A nanobody against a staphylococcal Ltp family lipoprotein

Our target is an Ltp family lipoprotein from Staphylococcus, possibly just one domain of it: MAKSINSIYKLHTRYFITYSDTMYMSKQGIYDQLTSDSGEKFTEGNADYAMKHLKANFKENAKKKAKDYAEQQSMSKDAVYDQLVSSYGEKFTEEEAQYAVDNLDK

Our starting binder is a nanobody of 116 residues: EVQLQASGGGLVQAGGSLRLSCAASRSISKFLAMGWYRQAPGKQRELVASITVFGTTNYPDSVKGRFAISRDNAENTVYLQMNSLKPEDTAVYYCNTRWSPGTEFWGQGTQVTVSS

Predicted complex (target, then binder):
């Protein structure tokens, strides 16, 4: 059974919004979660389309994720930074991670 | 920080079924993924089933069609239904959660023994 392009796009939008706005993931992290065999198994073309047409504030995501690590996992600023940029972790850019840890103590 | 309690293992004859449960100490609704792994003596731990926050599942070929993972967010529990069990399914089964990318927590194992 074939689905329409609009139905596929709406599904990718809902997944993107949740991974970005509820789970505070990075741009690369969302792409990997959408396309991987252990994730949502979207085709790369569909994921690329969603990523190009949907926006998120990834600096803000990094900030919120940093707070989760610090509060829920009792991690130091240096450990949070490392987890945020790690290619085996959150995959935020260095700029996003630095912004996040600079704003962690309030 | 997340505690996982696995249960439901035991001794079963080949062709039989078992259902494993994994209860979490915290709400699982925002865990990135949860899964079951197994390790037989002398073998490396291997993925048996995983399920994402949206319910998307993944299985290796060795169990595909026989095992089914499901999650119940209201009960904070993940299940593994194992059907058509074979002696080669004998292992200690571990549940885990991927709380966020690169951060995982593991439960204690539960023994599954399948006799011929």
């Amino acid at each position: 059974m074939a689905k329409s392009i609009n139905s596929i796009y709406k599904l990718h939008t809902r997944y993107f919004i949740t991974y970005s706005d509820t789970m505070y993931m990075s741009k690369q992290g969302i792409y990997d979660q959408l396309t991987s065999d252990s994730g949502e198994k979207f085709t790369e073309g569909n994921a690329d389309y969603a990523m190009k047409h949907l926006k998120a504030n990834f600096k803000e995501n990094a900030k919120k994720k940093a707070k989760d690590y610090a509060e829920q996992q009792s991690m130091s600023k240096d450990a949070v930074y490392d987890q945020l940029v790690s290619s085996y972790g959150e995959k935020f850019t260095e700029e996003e991670a630095q912004y996040a840890v600079d704003n962690l103590d309030k | 920080e997340v505690q996982l309690q696995a249960s439901g293992g035991g001794l079963v004859q080949a062709g039989g079924s078992l259902r494993l449960s994994c209860a979490a100490s915290r709400s699982i609704s925002k865990f990135l993924a949860m899964g079951w792994y197994r390790q037989a003596p002398g073998k490396q731990r291997e993925l048996v089933a995983s399920i994402t926050v949206f319910g998307t599942t993944n299985y290796p070929d060795s169990v595909k069609g026989r095992f089914a993972i499901s999650r119940d967010n209201a009960e904070n529990t993940v299940y593994l239904q194992m059907n058509s069990l074979k002696p080669e399914d004998t292992a200690v089964y571990y549940c885990n959660t991927r709380w966020s990318p690169g951060t995982e927590f593991w439960g204690q194992g539960t023994q599954v023994t399948v006799s011929s």

We number each chain sequentially, without an antibody numbering scheme. The structures and binding effects are all computed, not measured, and they may be mistaken.

The site spans helices and loops. At the start, the binder's CDR1 and CDR2 lie against the target's helical Tyr15, Thr18, Tyr19, Thr22, Met23 and Gln33, and against Met25 and the loop from Ser38 to Lys41. CDR3 reaches the target's helical Lys65, Asp68, Tyr69, Gln72, Gln73 and Gln83, and the loop carrying Gly89 and Glu90. We compare each mutant with the working design, meaning the best so far, and every edit is in the binder.

Looking at Lys30→His, the predicted binding verdict is unfavorable. This CDR1 lysine rests against the target's Thr22, and histidine does the same. We have traded a flexible, charged chain for a compact ring, but the contacts don't tell us why that costs anything. Lysine stays.

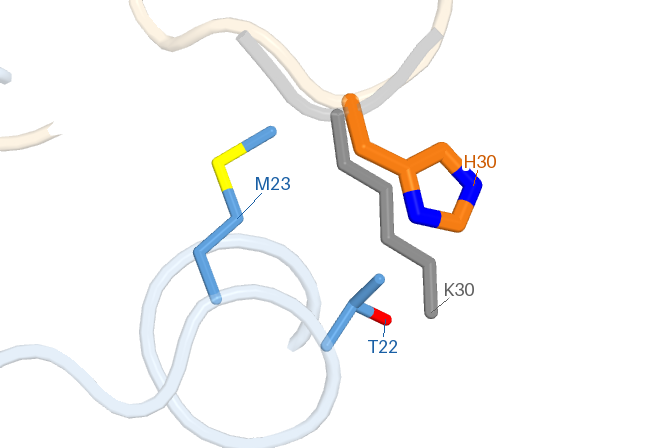
Lys30→His beside the target's Thr22 and Met23, with the old side chain gray, the new one orange and target residues blue. Each close-up shows one of several predicted models, with close polar atoms joined by dashes; the text goes by what most predictions agree on, which may be fewer bonds.

For Met34→Thr, the model expects binding to fall. Neither side chain at this CDR1 position holds a contact with the target. Elsewhere, the binder's Asn58 settles against target Lys41, while its Pro101 loses a backbone hydrogen bond to target Tyr69. Position 34 usually faces a nanobody's core, so a shorter, polar residue may support the loops less well.

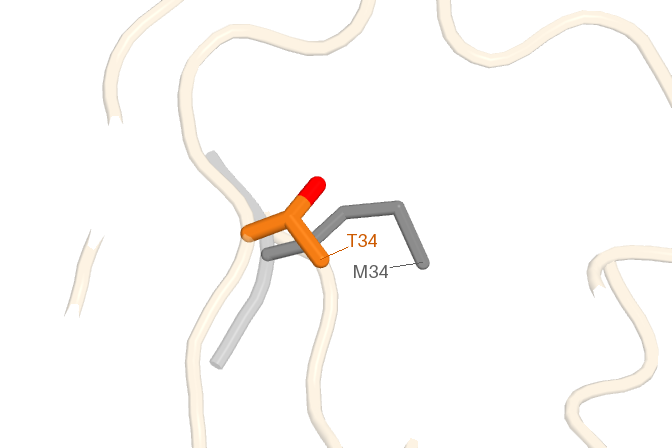
Met34→Thr, with no target residue near enough to draw.

With Pro101→Tyr in place, the binder is predicted to bind more loosely. This CDR3 proline sits against the target's Gly89 and Glu90, and its backbone hydrogen-bonds to Tyr69 and Gln83. Tyrosine gives all that up to lie against target Met25 and Lys91, and the binder's Lys30 leaves target Thr22. Proline's rigid ring probably helps hold the loop in a shape that fits.

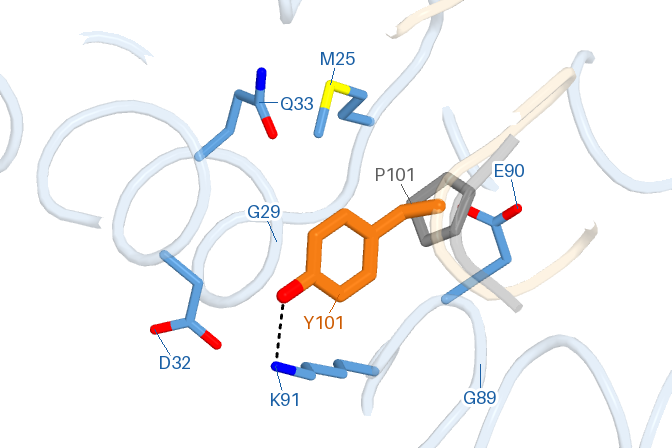
Pro101→Tyr among target residues including Met25, Gly89, Glu90 and Lys91.

Looking at Phe54→Leu/Thr57→Trp/Trp99→Arg, the predicted verdict is strongly unfavorable. In CDR2, Phe54 had covered the target's Tyr15, Thr18, Tyr19 and Glu40, and the Thr57 backbone had bonded to Lys41. In CDR3, Trp99 had spanned target Asp68, Tyr69, Gln72 and Gln73. The mutant cannot be placed reliably on the target, so we have no new contacts to read and cannot apportion the blame.

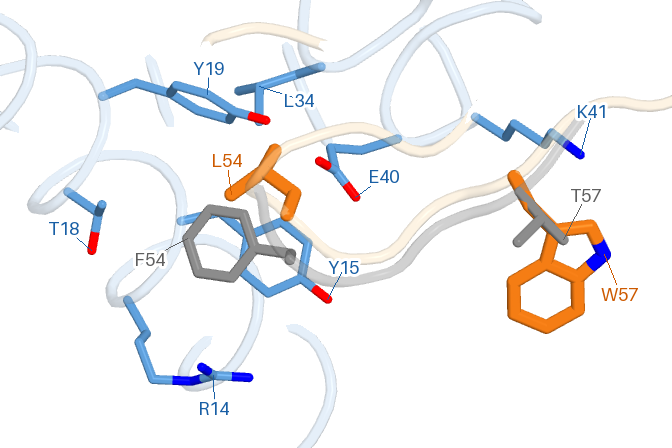
Phe54→Leu and Thr57→Trp, laid onto the earlier design's pose, near the target's Tyr15, Tyr19, Glu40 and Lys41.

For Lys30→His/Ala33→Ser/Ser50→Asn, the model expects binding to rise. His30 keeps the contact with target Thr22, and position 33, in CDR1, has no lasting contact either way. In CDR2, Ser50 only grazed target Ser38, whereas the longer asparagine hydrogen-bonds to its backbone. The binder's Asn58 now meets target Lys41 as Thr56 leaves it, and Thr103 bonds to target Tyr69 as Pro101 lets go. Histidine alone was unfavorable, so context matters, but we can't credit any single edit. This mutant becomes the working design.

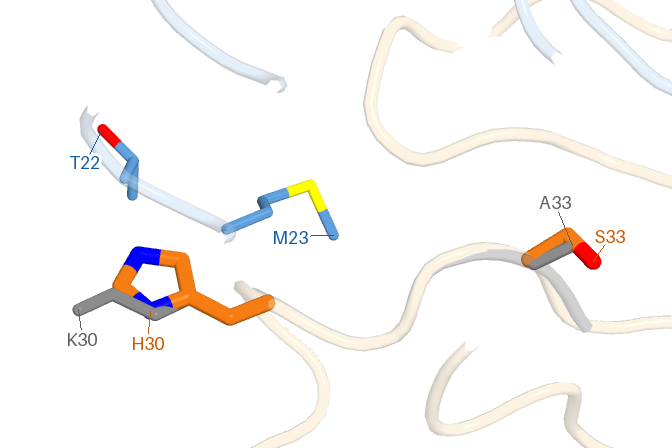
Lys30→His and Ala33→Ser, with the target's Thr22 and Met23.

With Pro101→Tyr on this new background, the binder is predicted to bind much more loosely. Proline's backbone bond to target Gln83 and its packing on Glu90 give way to tyrosine contacts with Asp32 and Lys91. The binder's Ser100 gains a bond to target Tyr69, but its Leu32 leaves Met23, and both Glu1 and Trp99 lose contacts with Gln73. Again, the aromatic ring seems to find new neighbors at the expense of the wider fit.

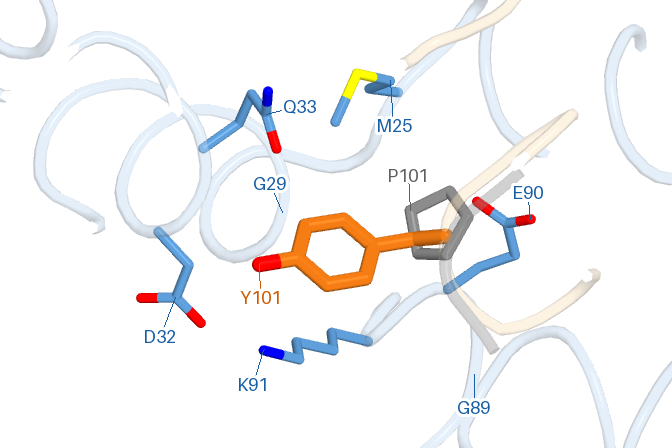
Pro101→Tyr with the target's Asp32, Glu90 and Lys91 among the residues drawn.

Looking at Asn50→Ser, the predicted verdict is neutral. Going back to serine removes the bond to the backbone of target Ser38. The binder's Asn58 also leaves target Lys41, and its Glu1 and Gly102 lose backbone bonds to Gln72 and Gln83, respectively. So that appealing asparagine bond is probably not what drove the earlier gain. With nothing to choose between them, we keep Asn50.

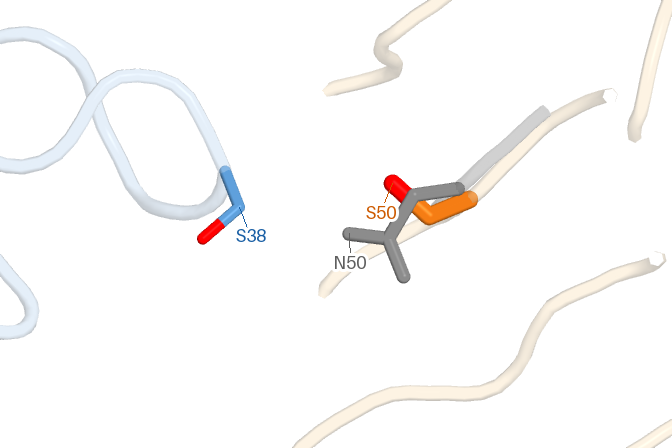
Asn50→Ser next to the target's Ser38.

For Leu32→Pro, the model expects binding to fall sharply. This CDR1 leucine nestles among the target's Tyr19, Met23, Met25 and Gln33, a largely nonpolar patch. Proline reaches only Tyr19 and Met23. The binder's Ser33 and Thr56 pick up contacts, while Glu1, His30 and Asn58 lose some. Proline likely both underfills the patch and constrains the loop's backbone.

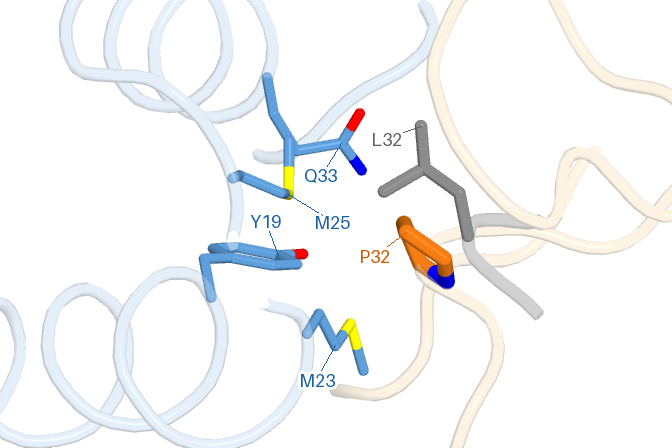
Leu32→Pro amid the target's Tyr19, Met23, Met25 and Gln33.

With Phe105→Asn, the binder is predicted to hold the target more loosely. This CDR3 phenylalanine lies against target Gln73, and the smaller, polar asparagine finds no stable partner. The binder's Trp99 also slips off target Asp68 and Gln72, and Glu1 loses its bond to Gln73. The ring may therefore brace its neighbors as well as touch the target.

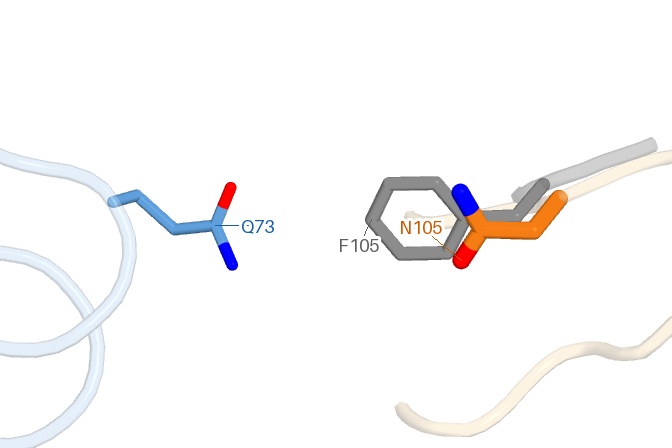
Phe105→Asn beside the target's Gln73.

Looking at Thr56→Ala, the predicted verdict is unfavorable. In CDR2, threonine leans on target Glu40 and hydrogen-bonds to it, while alanine only brushes Gly39 and Glu40. A hydroxyl is a natural partner for a carboxylate, and since nothing else shifts, losing that pairing is the likely cost.

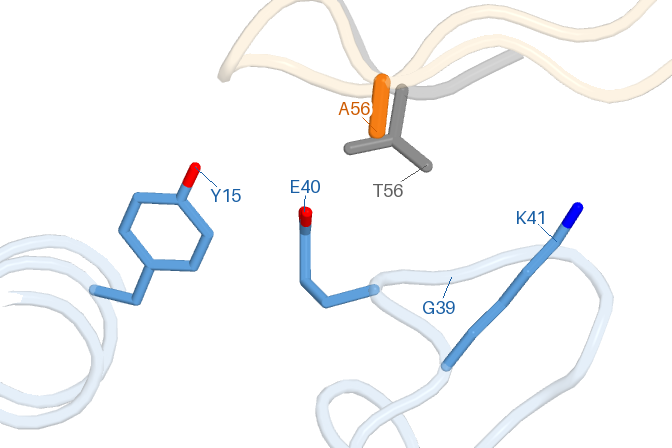
Thr56→Ala with the target's Tyr15, Gly39, Glu40 and Lys41.

For Arg98→Glu, the model expects binding to rise. The CDR3 arginine hydrogen-bonds to target Gln33, whereas glutamate makes no persistent contact, and the binder's Gly102 loses its backbone bond to target Gln83. Notice that we lose bonds and still come out ahead, so the contacts don't explain this one. Reversing the charge might alter how CDR3 sits, but that is a guess. Glu98 joins the working design.

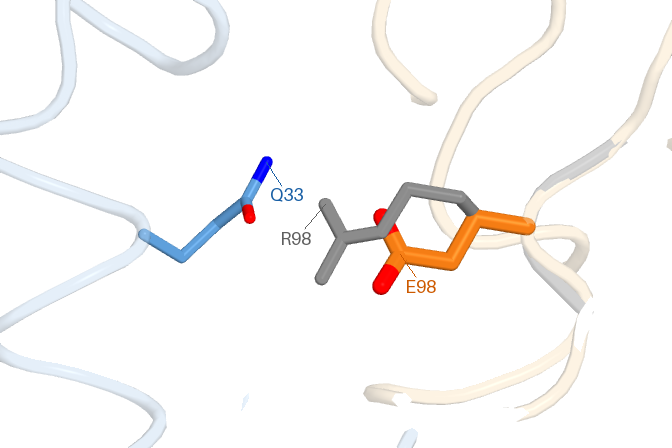
Arg98→Glu near the target's Gln33.

With Phe31→Tyr/Leu32→Tyr/Pro101→Asn, the binder is predicted to bind far more loosely. Phe31, in CDR1, had only skimmed target Met23, but Leu32 had filled the patch around Tyr19 and Met25, and Pro101 had engaged Gln83 and Glu90. No dependable arrangement of the complex emerges. Earlier mutants make positions 32 and 101 the suspects, though these particular edits are not tested separately.

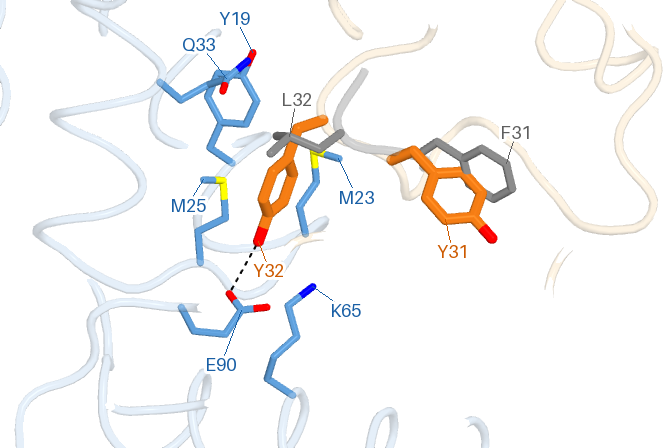
Leu32→Tyr and Phe31→Tyr, with target residues including Tyr19, Met23, Met25 and Gln33.

Looking at Phe54→Leu, the predicted verdict is favorable. Leucine keeps phenylalanine's contacts with the target's Tyr15, Thr18, Tyr19 and Glu40, giving up only Arg14, and the binder's Asn58 gains a bond to the backbone of target Gly39. A smaller hydrophobic side chain may let CDR2 settle more comfortably. This also suggests that the earlier collapse involving Leu54 owed more to its companion edits, although the background has changed. We carry Leu54 forward.

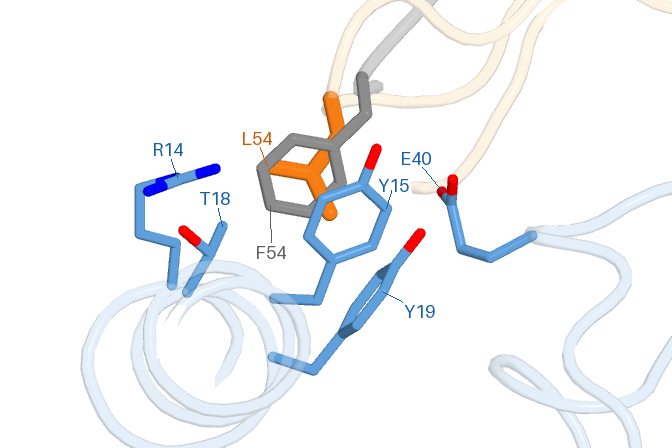
Phe54→Leu against the target's Arg14, Tyr15, Thr18, Tyr19 and Glu40.

For Trp99→Gln, the model expects binding to fall. Tryptophan spreads across the target's Asp68, Tyr69, Gln72 and Gln73, while glutamine makes just glancing contact with Met23, Gln72 and Gln73. Hydrogen bonds from the binder's Glu1, Ser100 and Thr103 disappear too. Polar as this helix face is, it seems better served by a broad, flat ring than by a slender amide.

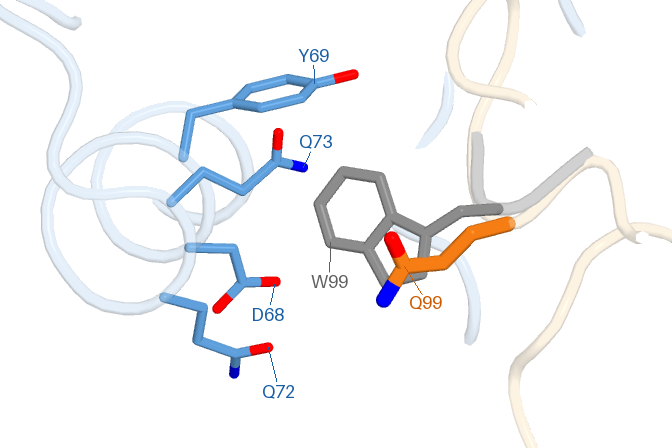
Trp99→Gln beside the target's Asp68, Tyr69, Gln72 and Gln73.

With Gly102→Leu, the binder is predicted to bind much more loosely. This CDR3 glycine lightly touches the target's Gln83, Tyr88 and Gly89. Leucine packs against Tyr88 and Gly89, and the binder's Ser100 and Pro101 add contacts. Farther away, though, its Asn58 loses the bond to target Gly39 and its Phe105 leaves Gln73. The added side chain may reshape the loop and unsettle the binder.

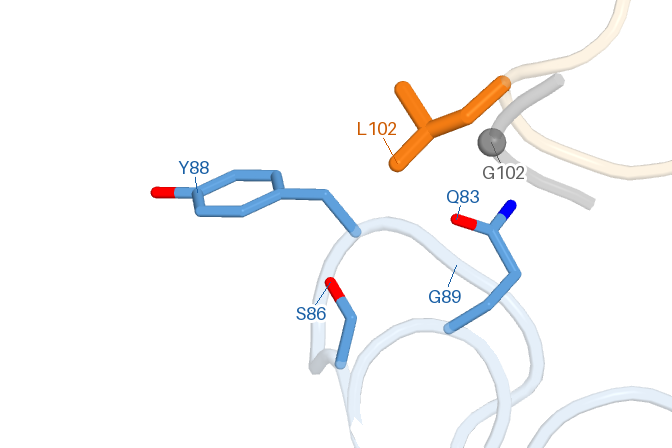
Gly102→Leu near the target's Gln83, Ser86, Tyr88 and Gly89.

Looking at Arg26→Ser/Asn58→Tyr/Ser100→Tyr, the predicted verdict is strongly unfavorable. In CDR1, position 26 loses a faint contact with target Gln72. In CDR2, Asn58 had bonded to target Lys41 and the backbone of Ser38 and Gly39, while tyrosine merely rests on Ser38. In CDR3, Ser100's bonds to target Lys65 and Glu90 are traded for tyrosine packing on Met23, Lys65, Asp68 and Tyr69, with a bond to Asp68. The binder's Glu1 also releases Gln73. The extra bulk apparently cannot replace those polar links, but we can't separate the edits.

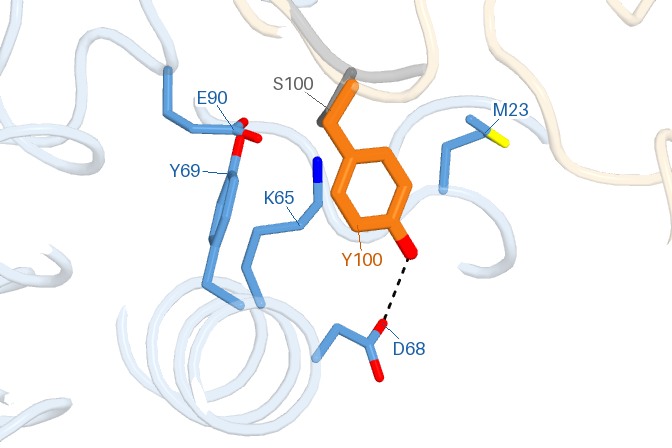
Ser100→Tyr among the target's Met23, Lys65, Asp68, Tyr69 and Glu90.

For Gly102→Phe, the model expects binding to fall. Where glycine hardly touched, the ring lies against target Tyr88 and Gly89, but the binder's Pro101 loses its backbone bond to Gln83. Phenylalanine is larger than leucine yet does less harm, so size alone can't be the explanation.

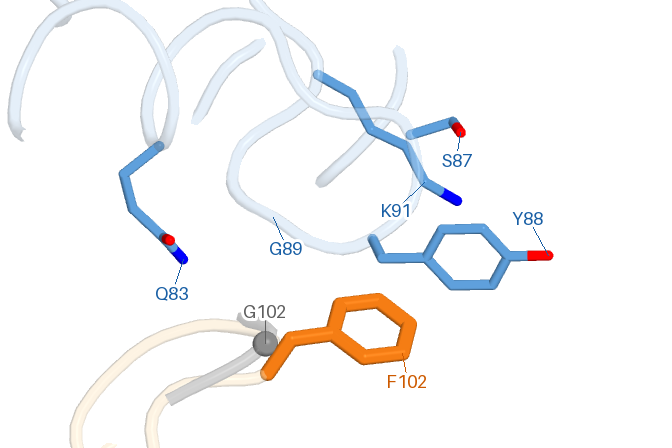
Gly102→Phe with target residues including Gln83, Tyr88 and Gly89.

With Phe31→Pro/Leu32→Glu/Asn58→Leu, the binder is predicted to bind far more loosely. Phe31 had little contact to lose, but the mutant puts a charge where Leu32 met the target's methionines and removes the amide facing the Ser38 to Lys41 loop. We get no trustworthy structure of the complex. Either mismatch could matter, as could the proline in CDR1.

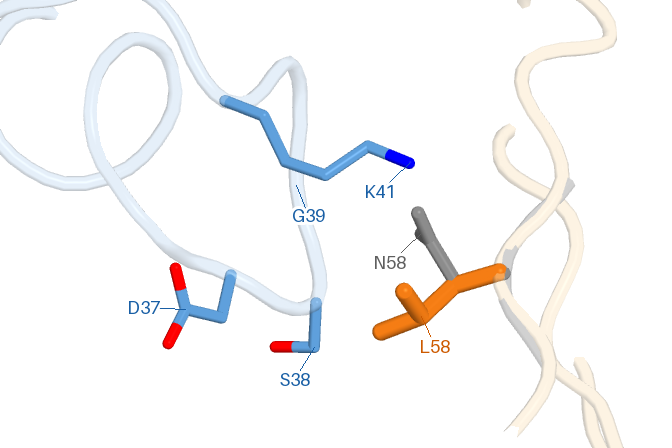
Asn58→Leu, laid onto the earlier design's pose, beside the target's Asp37, Ser38, Gly39 and Lys41.

Looking at Gly102→Ser, the predicted verdict is unfavorable. Serine adds a hydrogen bond to the backbone of target Tyr88, and the binder's Pro101 gains contact with Gly89, but its Asn58 loses the bond to Gly39. Aliphatic, aromatic and small polar replacements all add local contact and all fare worse. The loop probably needs a backbone shape that glycine adopts most easily.

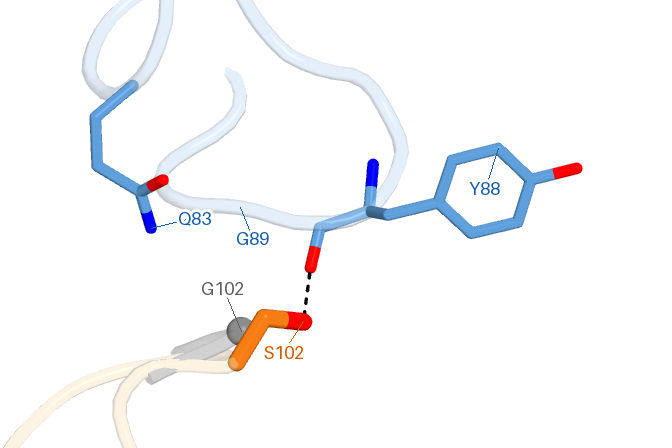
Gly102→Ser near the target's Gln83, Tyr88 and Gly89.

Our best design, then, is the working design carrying Lys30→His/Ala33→Ser/Ser50→Asn/Phe54→Leu/Arg98→Glu. It is predicted to bind far better than the start, with a confidently modelled interface.

Here is its sequence: EVQLQASGGGLVQAGGSLRLSCAASRSISHFLSMGWYRQAPGKQRELVANITVLGTTNYPDSVKGRFAISRDNAENTVYLQMNSLKPEDTAVYYCNTEWSPGTEFWGQGTQVTVSS

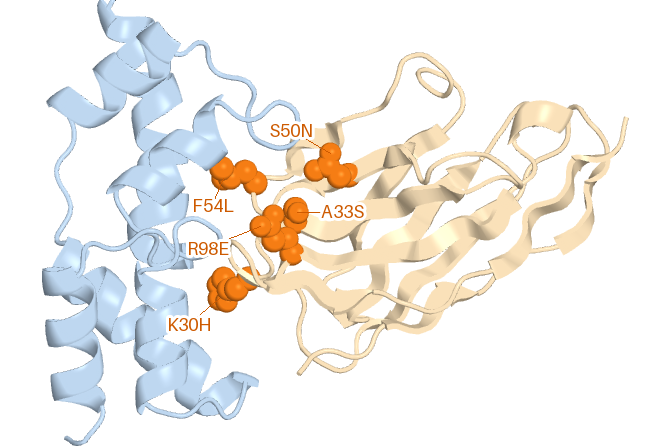
The whole final complex, with the target pale blue, the binder pale orange and side chains that differ from the start as orange spheres.

So what does this target want? Around its Tyr15, Tyr19, Met23 and Met25, the predictions favor hydrophobic side chains of moderate size: leucine at binder positions 32 and 54, with Val53 alongside. Along the target's Ser38 to Lys41 loop, they favor compact hydrogen-bonding residues, with Thr56 and Thr52 meeting Glu40, and Asn58 meeting Lys41 and the backbone. Position 50 takes asparagine or serine about equally.

On the target's helix from Asp68 to Gln73, the predictions favor aromatic rings at binder positions 99 and 105. Between those, Ser100 bonds to target Lys65 and Glu90, Pro101 and Thr103 bond to Gln83, and Gly102 is best left without a side chain. They also prefer glutamate to arginine at 98, and methionine to threonine at 34, although neither preferred residue holds a contact with the target.

What they disfavor is proline at 32, tyrosine at 101, losing the hydroxyl at 56, and swapping the CDR3 aromatics for amides. Above all, they argue against adding a local contact at the price of the loop shapes that appear to keep the rest of the interface seated.